# Side-chain recognition between an antibody Fv and a DUF4258 protein

A surface that mixes hydrocarbon with charge poses a chemical problem: a binder must cover the nonpolar groups without stripping water from charges it cannot pair. This site on a DUF4258 domain-containing protein from Methanobrevibacter is such a surface, with helices and loops that set tryptophan, leucine and isoleucine among acidic and basic residues.

Target sequence: MIFVRDYNIDEAREILKSQDPDNLKIIPHVEERWLERDFKINYTVDCLINKIPLSISKTYYNRFKLIYPHETKPTMDLYVIIEISDDENVSVITVYPEEKKRREHERKRR

Starting antibody Fv: VH: QITLKESGPTLVKPTQTLTLTCTFSGFSLSTSGFGASWIRQPPGKALEWLALILSAGVKRNNPSLKSRLTVTKDTSKNQVVLTMTNMDPVDTATYYCARKSLIRGSQYWGQGTLVTVSS VL: DIQMTQSPSSLSTSVGDRVTITCRASQGIDDDLAWYQQKPGKAPKLLIYEASKLQSGVASRFSGSGSGTDFTFTISSLQPEDVATYFCQQNYKTPFTFGQGTKLEIK

Backbone model:
């Protein structure tokens, strides 16, 4: 695979806002986890397109980690890893819950 | 405009294998976050969910039908295929395909095809 | 498998009346419930998804509520064109089972 563009965080946020919810690419691993009830896809997609993340960071070439509040568990966050292709298509790579304390601990270390 | 159409035999004999094809128009089966479901309805009875296949290829079959079901797709032809082995008169039903959304319910359905299983 | 039980199995009422149909799941399904309308010889039409969200293009007299195991579908003022069979379906775990249906008729 050859990438022509390496998007920055500001570009990634604008690309996400412009996405049609039905056009987000869901990879096989995420489809299986949805079927196993590991996360709620509707909330995840709504967060990516319509909400301001608590944090967004670039983790690798065209890969971003976004943090949102968990839908139902007030002590938890929802972590979403995305990849953006050259044609500005967004793929959801993984979704997982994480304790809020981890986010506060990481801020202190910076 | 998104449309789905079921095609295949309308009469099969007991023990034969049924093959039904669902052809999508106005929508690509490669679209992430979507897939196809098969549902049947015996005359005058409730709907029964049979199988699904998602855009990335993940499949699930109704366990009450066990290994009788196979679902496949051909994205180049924009088709989903259901194969059901060892047909019996109790399998007489209208068979529907529907677009499965991971986000929403099934908004788009085919018109259905009645499959009669008799000697 | 998750069993979906609808009540009543049939209902006859007058134009303008409020109609209520219930659906009960054999285990918790969060809000992953859809309601469908089906007229004779036609495929089901999606009315409500996620228990309470109205599908685009569906009349506002239709509504849904509930979460967990107990769900309610309501027509606020019955119209002649609402004569149909109504089904719930859980979308929580495969197999995505349907209720047995409620046949709605006008007196």
């Amino acid at each position: 695979m050859i990438f022509v563009r390496d998007y920055n965080i500001d570009e990634a946020r604008e690309i996400l806002k412009s996405q049609d919810p039905d056009n987000l690419k869901i990879i096989p691993h995420v489809e299986e986890r949805w079927l196993e009830r590991d996360f709620k896809i509707n909330y995840t997609v709504d967060c990516l397109i319509n909400k301001i993340p608590l944090s967004i960071s670039k983790t690798y070439y065209n890969r971003f980690k976004l943090i949102y509040p968990h839908e139902t568990k007030p002590t938890m966050d929802l972590y979403v890893i995305i990849e953006i292709s050259d044609d500005e298509n967004v793929s959801v790579i993984t979704v997982y819950p994480e304790e809020k304390k981890r986010r506060e601990h990481e801020r202190k270390r910076r | 405009q998104i449309t789905l159409k079921e095609s295949g035999p309308t009469l099969v004999k007991p023990t034969q294998t049924l093959t039904l094809t669902c052809t999508f128009s106005g929508f690509s089966l490669s679209t992430s976050g979507f897939g196809a479901s098969w549902i049947r309805q015996p005359p005058g009875k409730a709907l029964e969910w049979l199988a699904l296949i998602l855009s990335a290829g993940v499949k699930r079959n109704n366990p009450s039908l066990k290994s009788r079901l196979t679902v496949t797709k051909d994205t180049s032809k924009n088709q989903v295929v259901l194969t059901m082995t060892n047909m019996d008169p109790v399998d007489t039903a209208t068979y529907y395909c529907a677009r499965k959304s991971l986000i929403r319910g099934s908004q788009y359905w085919g018109q259905g095809t009645l499959v009669t299983v008799s000697s | 498998d998750i069993q979906m039980t609808q009540s009543p199995s049939s209902l006859s009422t007058s134009v303008g009346d409020r109609v209520t149909i219930t659906c009960r799941a054999s285990q918790g399904i969060d809000d992953d419930l859809a309601w469908y309308q089906q007229k004779p010889g036609k495929a089901p039409k999606l009315l409500i998804y996620e228990a309470s969200k109205l599908q685009s293009g569906v009349a506002s007299r239709f509504s849904g509520s509930g979460s967990g195991t107990d769900f309610t579908f309501t027509i606020s003022s019955l119209q002649p064109e609402d004569v149909a069979t109504y089904f719930c379906q859980q979308n929580y775990k495969t197999p995505f089972t349907f209720g047995q249906g409620t046949k709605l008729e006008i007196k």

All structures and outcomes here come from comparing predicted complexes, not from measurement. Numbering is sequential along each chain. Antibody residues are marked heavy or light, and unmarked residues belong to the target.

## Trial 1: light D32→Q and E50→Y

Light D32 forms a salt bridge with the target's R37, and light E50 hydrogen-bonds to N42. Replacing both is predicted to be neutral, so the starting design stays. Light Q32 only grazes the target, light Y50 rests against N42, and light D30 loses its bridge to R37. New contacts, including a hydrogen bond from light D31 to N42, may compensate.

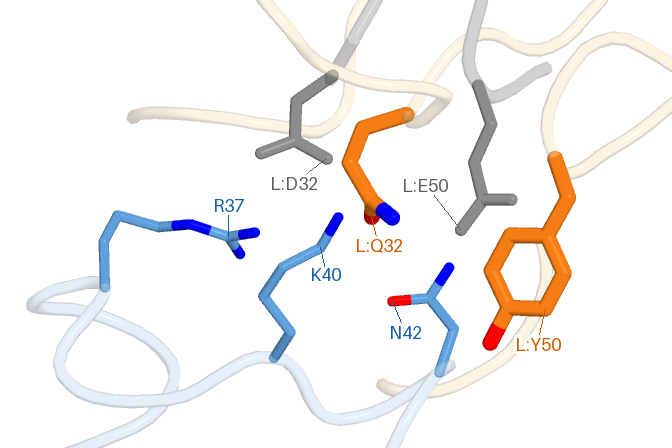
Light D32→Q and E50→Y near R37, K40 and N42, with old side chains gray, new ones orange and target residues blue. Here and below, any dashes link polar atoms that lie close in one sampled model; the text follows the consensus of the predictions, so the two can differ.

## Trial 2: heavy S55→R, A56→F and I103→F

Heavy S55 and A56 hydrogen-bond to E31, while heavy I103 lies against P21, N42 and V45. The variant ranks about the same and is set aside. Heavy F56 spreads onto I26 and I27, and heavy F103 keeps the same neighbors. Added packing may balance lost hydrogen bonds and the approach of heavy R55 to the similarly charged K25.

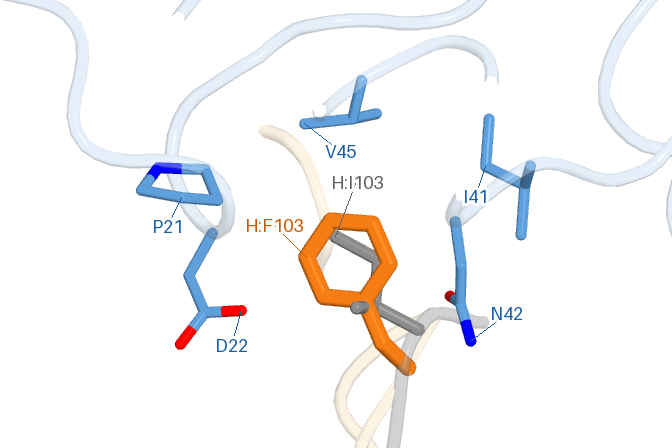
Heavy I103→F beside P21, N42 and V45.

## Trial 3: heavy L54→N

Heavy L54, in CDR-H2, sits against E31 and L35. The calculation strongly disfavors asparagine, and leucine stays. No reliable pose emerges, so contacts cannot explain the result, though an amide is plausibly a poor cover for the hydrocarbon of L35.

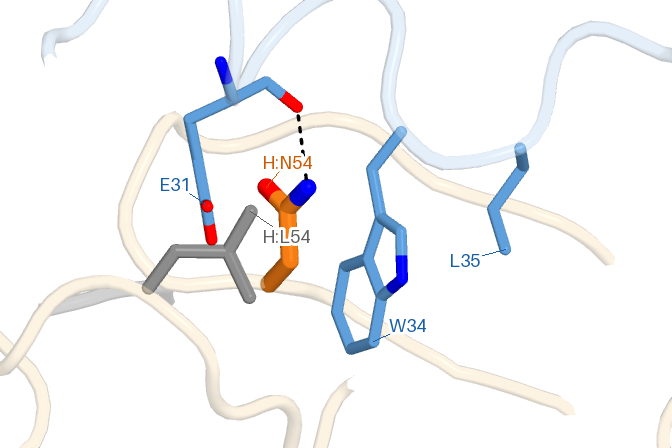
Heavy L54→N with E31, W34 and L35.

## Trial 4: light D31→Q

Light D31, in CDR-L1, pairs with K40. Removing its charge leaves the ranking essentially unchanged, and the mutation is not kept. Light Q31 finds no lasting partner, but light D30 picks up K40, suggesting that these neighboring acids can substitute for each other.

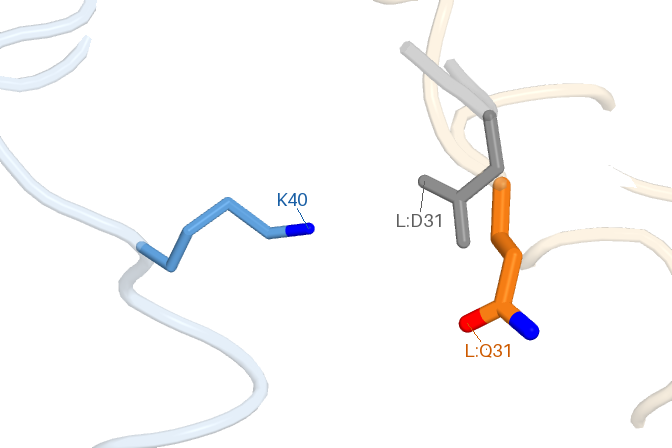
Light D31→Q near K40.

## Trial 5: heavy V58→H and K100→Y

Heavy V58 contacts E31, E32 and L35, while heavy K100, in CDR-H3, scarcely reaches W34. The pair ranks far better and gives the best design so far. Heavy H58 hydrogen-bonds to E31 and heavy Y100 lies against W34, although heavy R60 loses its salt bridge to E36. Either the new polar bond or the aromatic packing could underlie the gain.

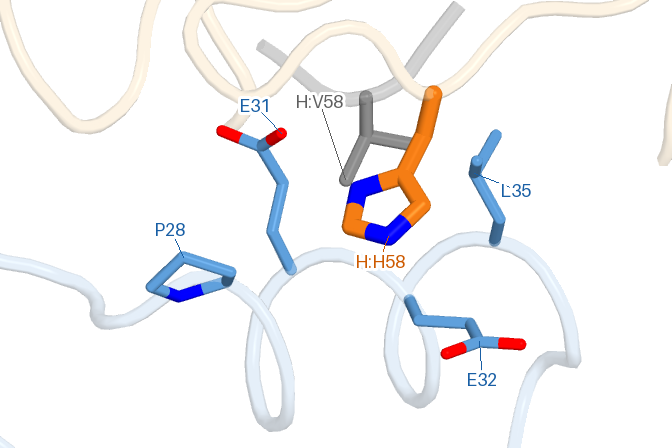
Heavy V58→H among P28, E31, E32 and L35.

## Trial 6: heavy S55→A, H58→N and I103→L

Heavy S55 and H58 both hydrogen-bond to E31, and heavy I103 touches P21 and N42. This combination is predicted to be highly beneficial, and all three mutations carry forward. Heavy N58 and the backbone of heavy A55 still bond to E31, heavy L103 adds I41 and V45, and heavy R60 regains E36. Fuller nonpolar packing may contribute, but this trial does not separate the mutations.

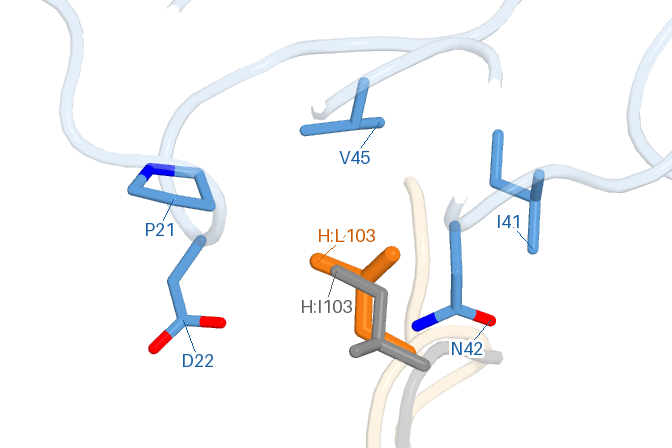
Heavy I103→L beside P21, I41, N42 and V45.

## Trial 7: heavy A55→S and light D30→E

Heavy A55 bonds to E31 through its backbone, and light D30 pairs with R37. The calculation is indifferent to these mutations, and neither is retained. Heavy S55 also bonds to E31, and the longer light E30 spans R37 and K40, while light D31 comes near the acidic E71. An extra ion pair may repay little more than the cost of displacing water.

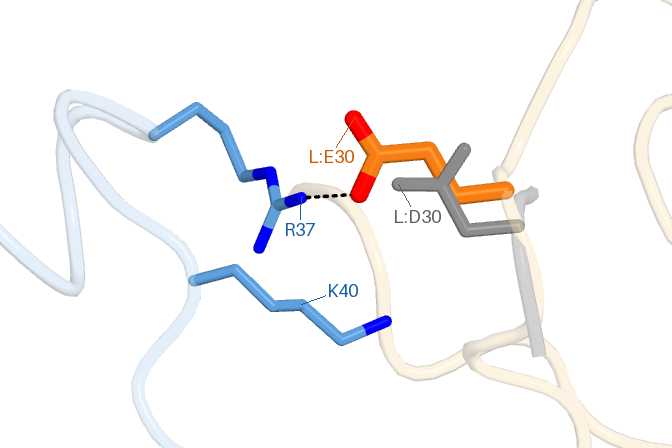
Light D30→E near R37 and K40.

## Trial 8: heavy L54→R, heavy R104→D and light F96→L

Heavy L54 covers E31, W34 and L35, heavy R104 pairs with D22, and light F96 touches W34. The variant ranks far worse than the best design so far and is dropped. Its placement is too uncertain to assign contacts. Burying a charge, facing D22 with an acid and removing a ring beside W34 are all possible causes.

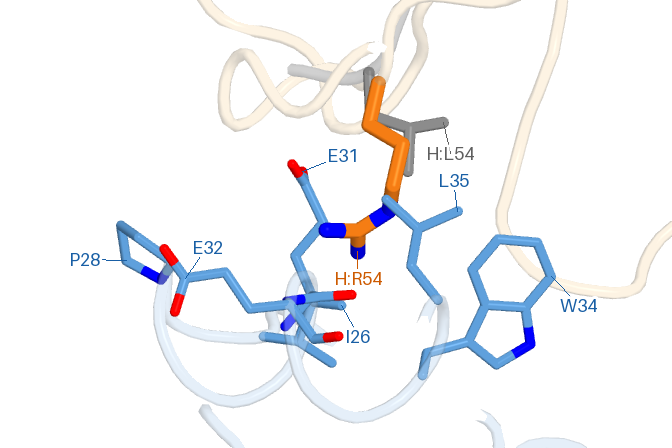
Heavy L54→R laid onto the earlier design's pose, near E31, W34 and L35.

## Trial 9: heavy L103→I

Heavy L103 nestles among P21, I41, N42 and V45. Returning to isoleucine is predicted to be deleterious, so leucine remains. Heavy I103 keeps the backbone hydrogen bond to N42 but packs only against P21. Because the residues are isomers, shape is the likely reason: branching nearer the backbone seems to fit this patch less well.

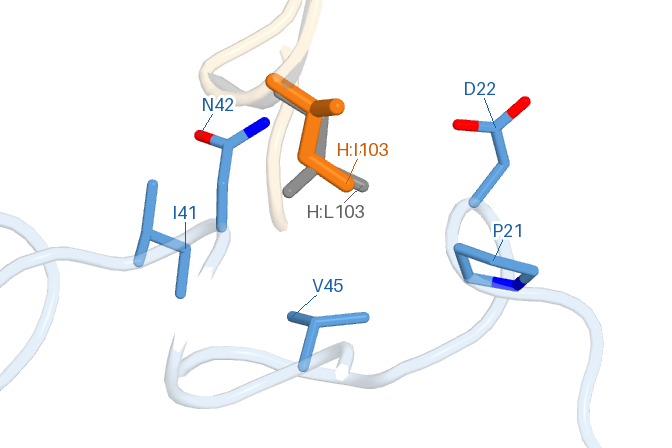
Heavy L103→I with P21, I41, N42 and V45.

## Trial 10: light Y92→D

Light Y92, in CDR-L3, leans on R37 and bonds to it through the backbone. Aspartate is predicted to be neutral and is not adopted. The backbone bond survives and light N91 adds another, while salt bridges from light D30 and heavy R60 disappear. Recognition here may depend more on the main chain than on the ring.

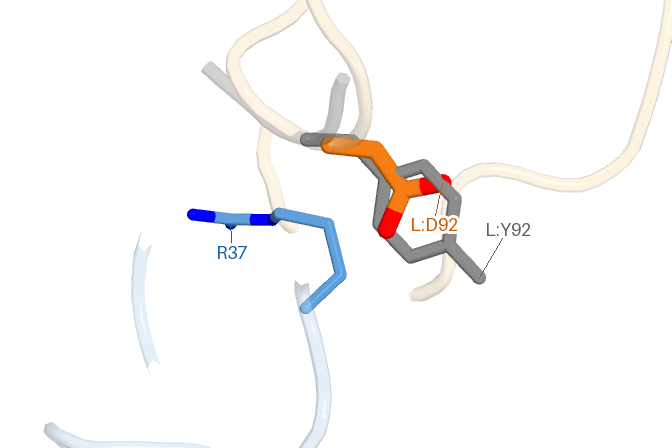
Light Y92→D beside R37.

## Trial 11: heavy G33→L

Heavy G33, in CDR-H1, makes only glancing contact with I26. Leucine is favored by the calculation and joins the best design so far. It reaches L24, I26 and I41, probably burying nonpolar surface that glycine, lacking a side chain, leaves uncovered.

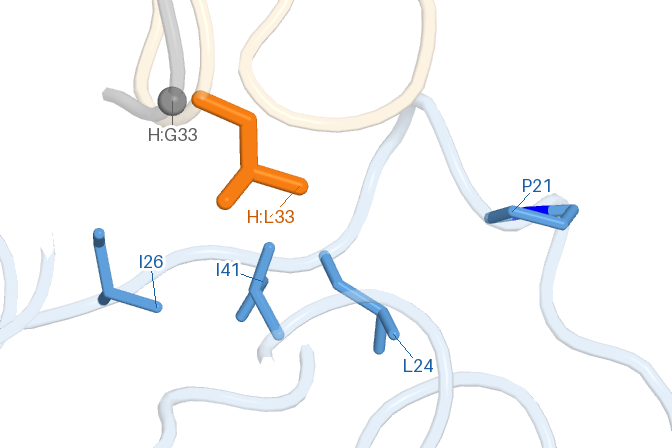
Heavy G33→L among P21, L24, I26 and I41.

## Trial 12: heavy N58→Y, Y100→R and L103→I

Heavy N58 bonds to E31, heavy Y100 rests on W34, and heavy L103 covers the patch around I41. Together the mutations are strongly disfavored, and none is kept. Heavy Y58 bonds to E32 instead, heavy R100 hardly meets W34, and heavy I103 loses I41 and N42. Isoleucine already ranks worse alone, and lost aromatic packing may deepen the penalty.

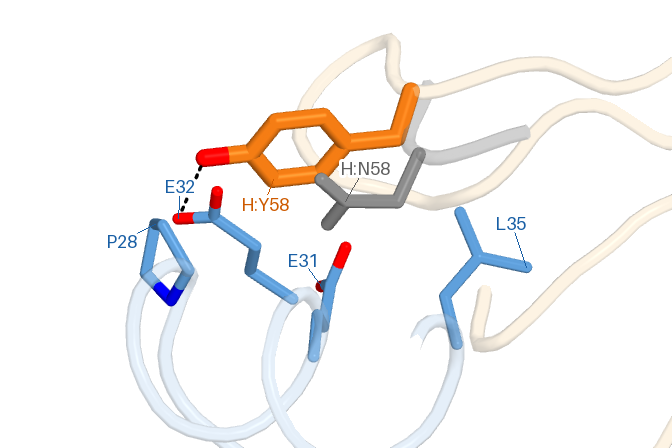
Heavy N58→Y near P28, E31, E32 and L35.

## Trial 13: heavy L102→W and light Y92→W

Heavy L102 touches W34, and light Y92 lies along R37. With both tryptophans the design ranks far worse and is discarded. Heavy W102 contacts I26, E31, W34 and I41, but light F96 loses W34 and light W92 retains only its backbone bond. The added bulk may disturb packing around W34, so wider contact need not mean better fit.

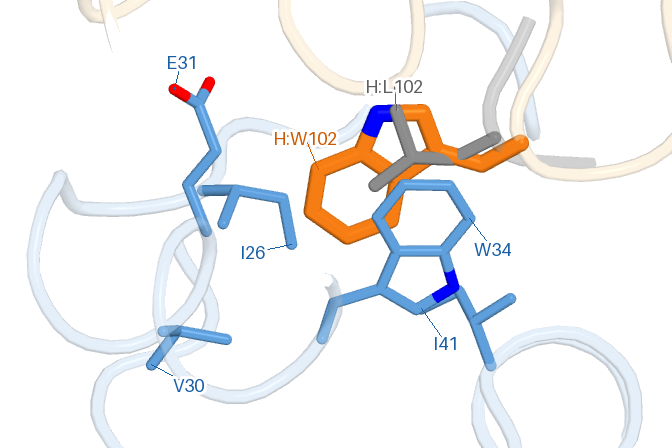
Heavy L102→W among I26, E31, W34 and I41.

## Trial 14: heavy N58→Y, heavy L103→I and light F96→W

Heavy N58 engages E31, E32 and L35, heavy L103 contacts P21, I41, N42 and V45, and light F96 meets W34. The set is predicted to be deleterious and is not carried forward. Light W96 still touches W34, but heavy Y58 lacks the hydrogen bond to E31 and heavy I103 misses I41. Those losses plausibly explain the decline.

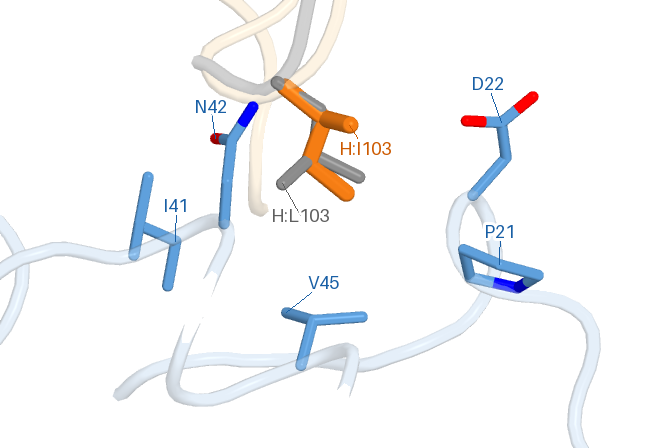
Heavy L103→I near P21, I41, N42 and V45.

## Trial 15: heavy L103→E

Apart from N42, the partners of heavy L103 are nonpolar: P21, I41 and V45. Glutamate ranks far worse, and leucine is retained. Heavy E103 touches only N42, and contacts shift in CDR-H1 and CDR-H2. A carboxylate is probably too costly to bury against this hydrocarbon.

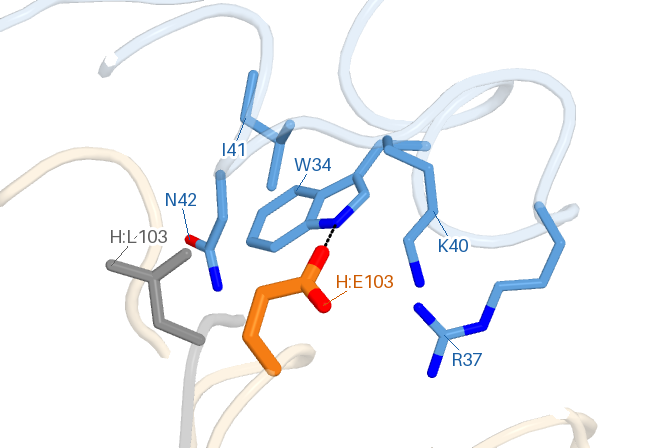
Heavy L103→E near K40, I41 and N42, with the old binder laid onto the new pose.

## Trial 16: heavy L52→D, heavy L102→Y and light Y92→Q

Heavy L52 brushes W34 and L35, heavy L102 sits against W34, and light Y92 contacts R37. The calculation strongly disfavors the variant, leaving the best design so far unchanged. Heavy Y102 gains a hydrogen bond to E31 and light Q92 holds R37, but heavy D52 has no stable partner, and the bridges from heavy R60 to E36 and light D32 to K40 vanish. An unpaired charge or an oversized ring could be responsible.

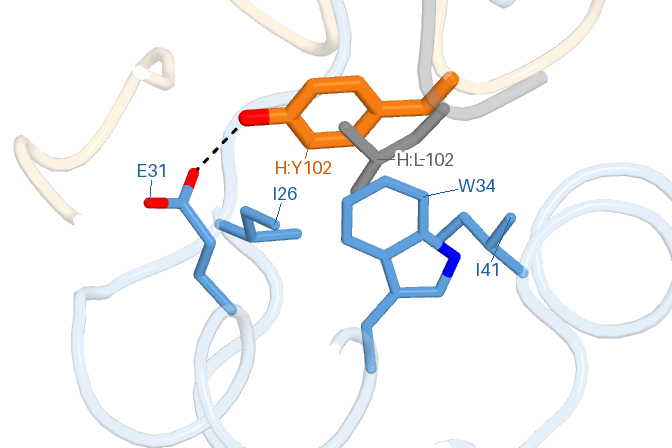
Heavy L102→Y with I26, E31, W34 and I41.

## What the target asks of a binder

The overall best is the design from trial 11, which ranks far better than the start and has a confidently predicted interface. It carries heavy G33→L, S55→A, V58→N, K100→Y and I103→L.

Final sequence: VH: QITLKESGPTLVKPTQTLTLTCTFSGFSLSTSLFGASWIRQPPGKALEWLALILAAGNKRNNPSLKSRLTVTKDTSKNQVVLTMTNMDPVDTATYYCARYSLLRGSQYWGQGTLVTVSS VL: DIQMTQSPSSLSTSVGDRVTITCRASQGIDDDLAWYQQKPGKAPKLLIYEASKLQSGVASRFSGSGSGTDFTFTISSLQPEDVATYFCQQNYKTPFTFGQGTKLEIK

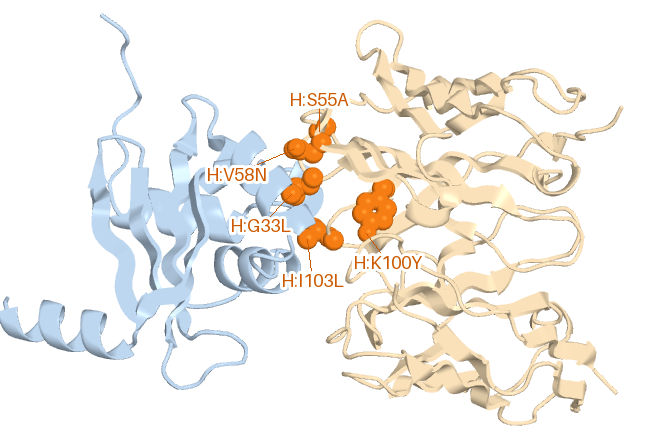
The final complex, with the target pale blue, the binder pale orange and side chains that differ from the start as orange spheres.

The predictions favor closely fitted nonpolar side chains on the heavy chain. Single mutations support leucine at heavy 33 against L24, I26 and I41, at heavy 54 against E31 and L35, and at heavy 103 against P21, I41 and V45. Combined mutations suggest, less directly, surrounding W34 with heavy Y100 and L102, and offering E31 hydrogen bonds from heavy N58 and the CDR-H2 backbone.

Acidic residues at light 30 to 32 complement R37 and K40, but the ranking tolerates rearranging these salt bridges. The predictions argue most clearly against a polar side chain at heavy 54 and against isoleucine or an acid at heavy 103. Large aromatic rings at heavy 102, tested only alongside other mutations, also seem best avoided.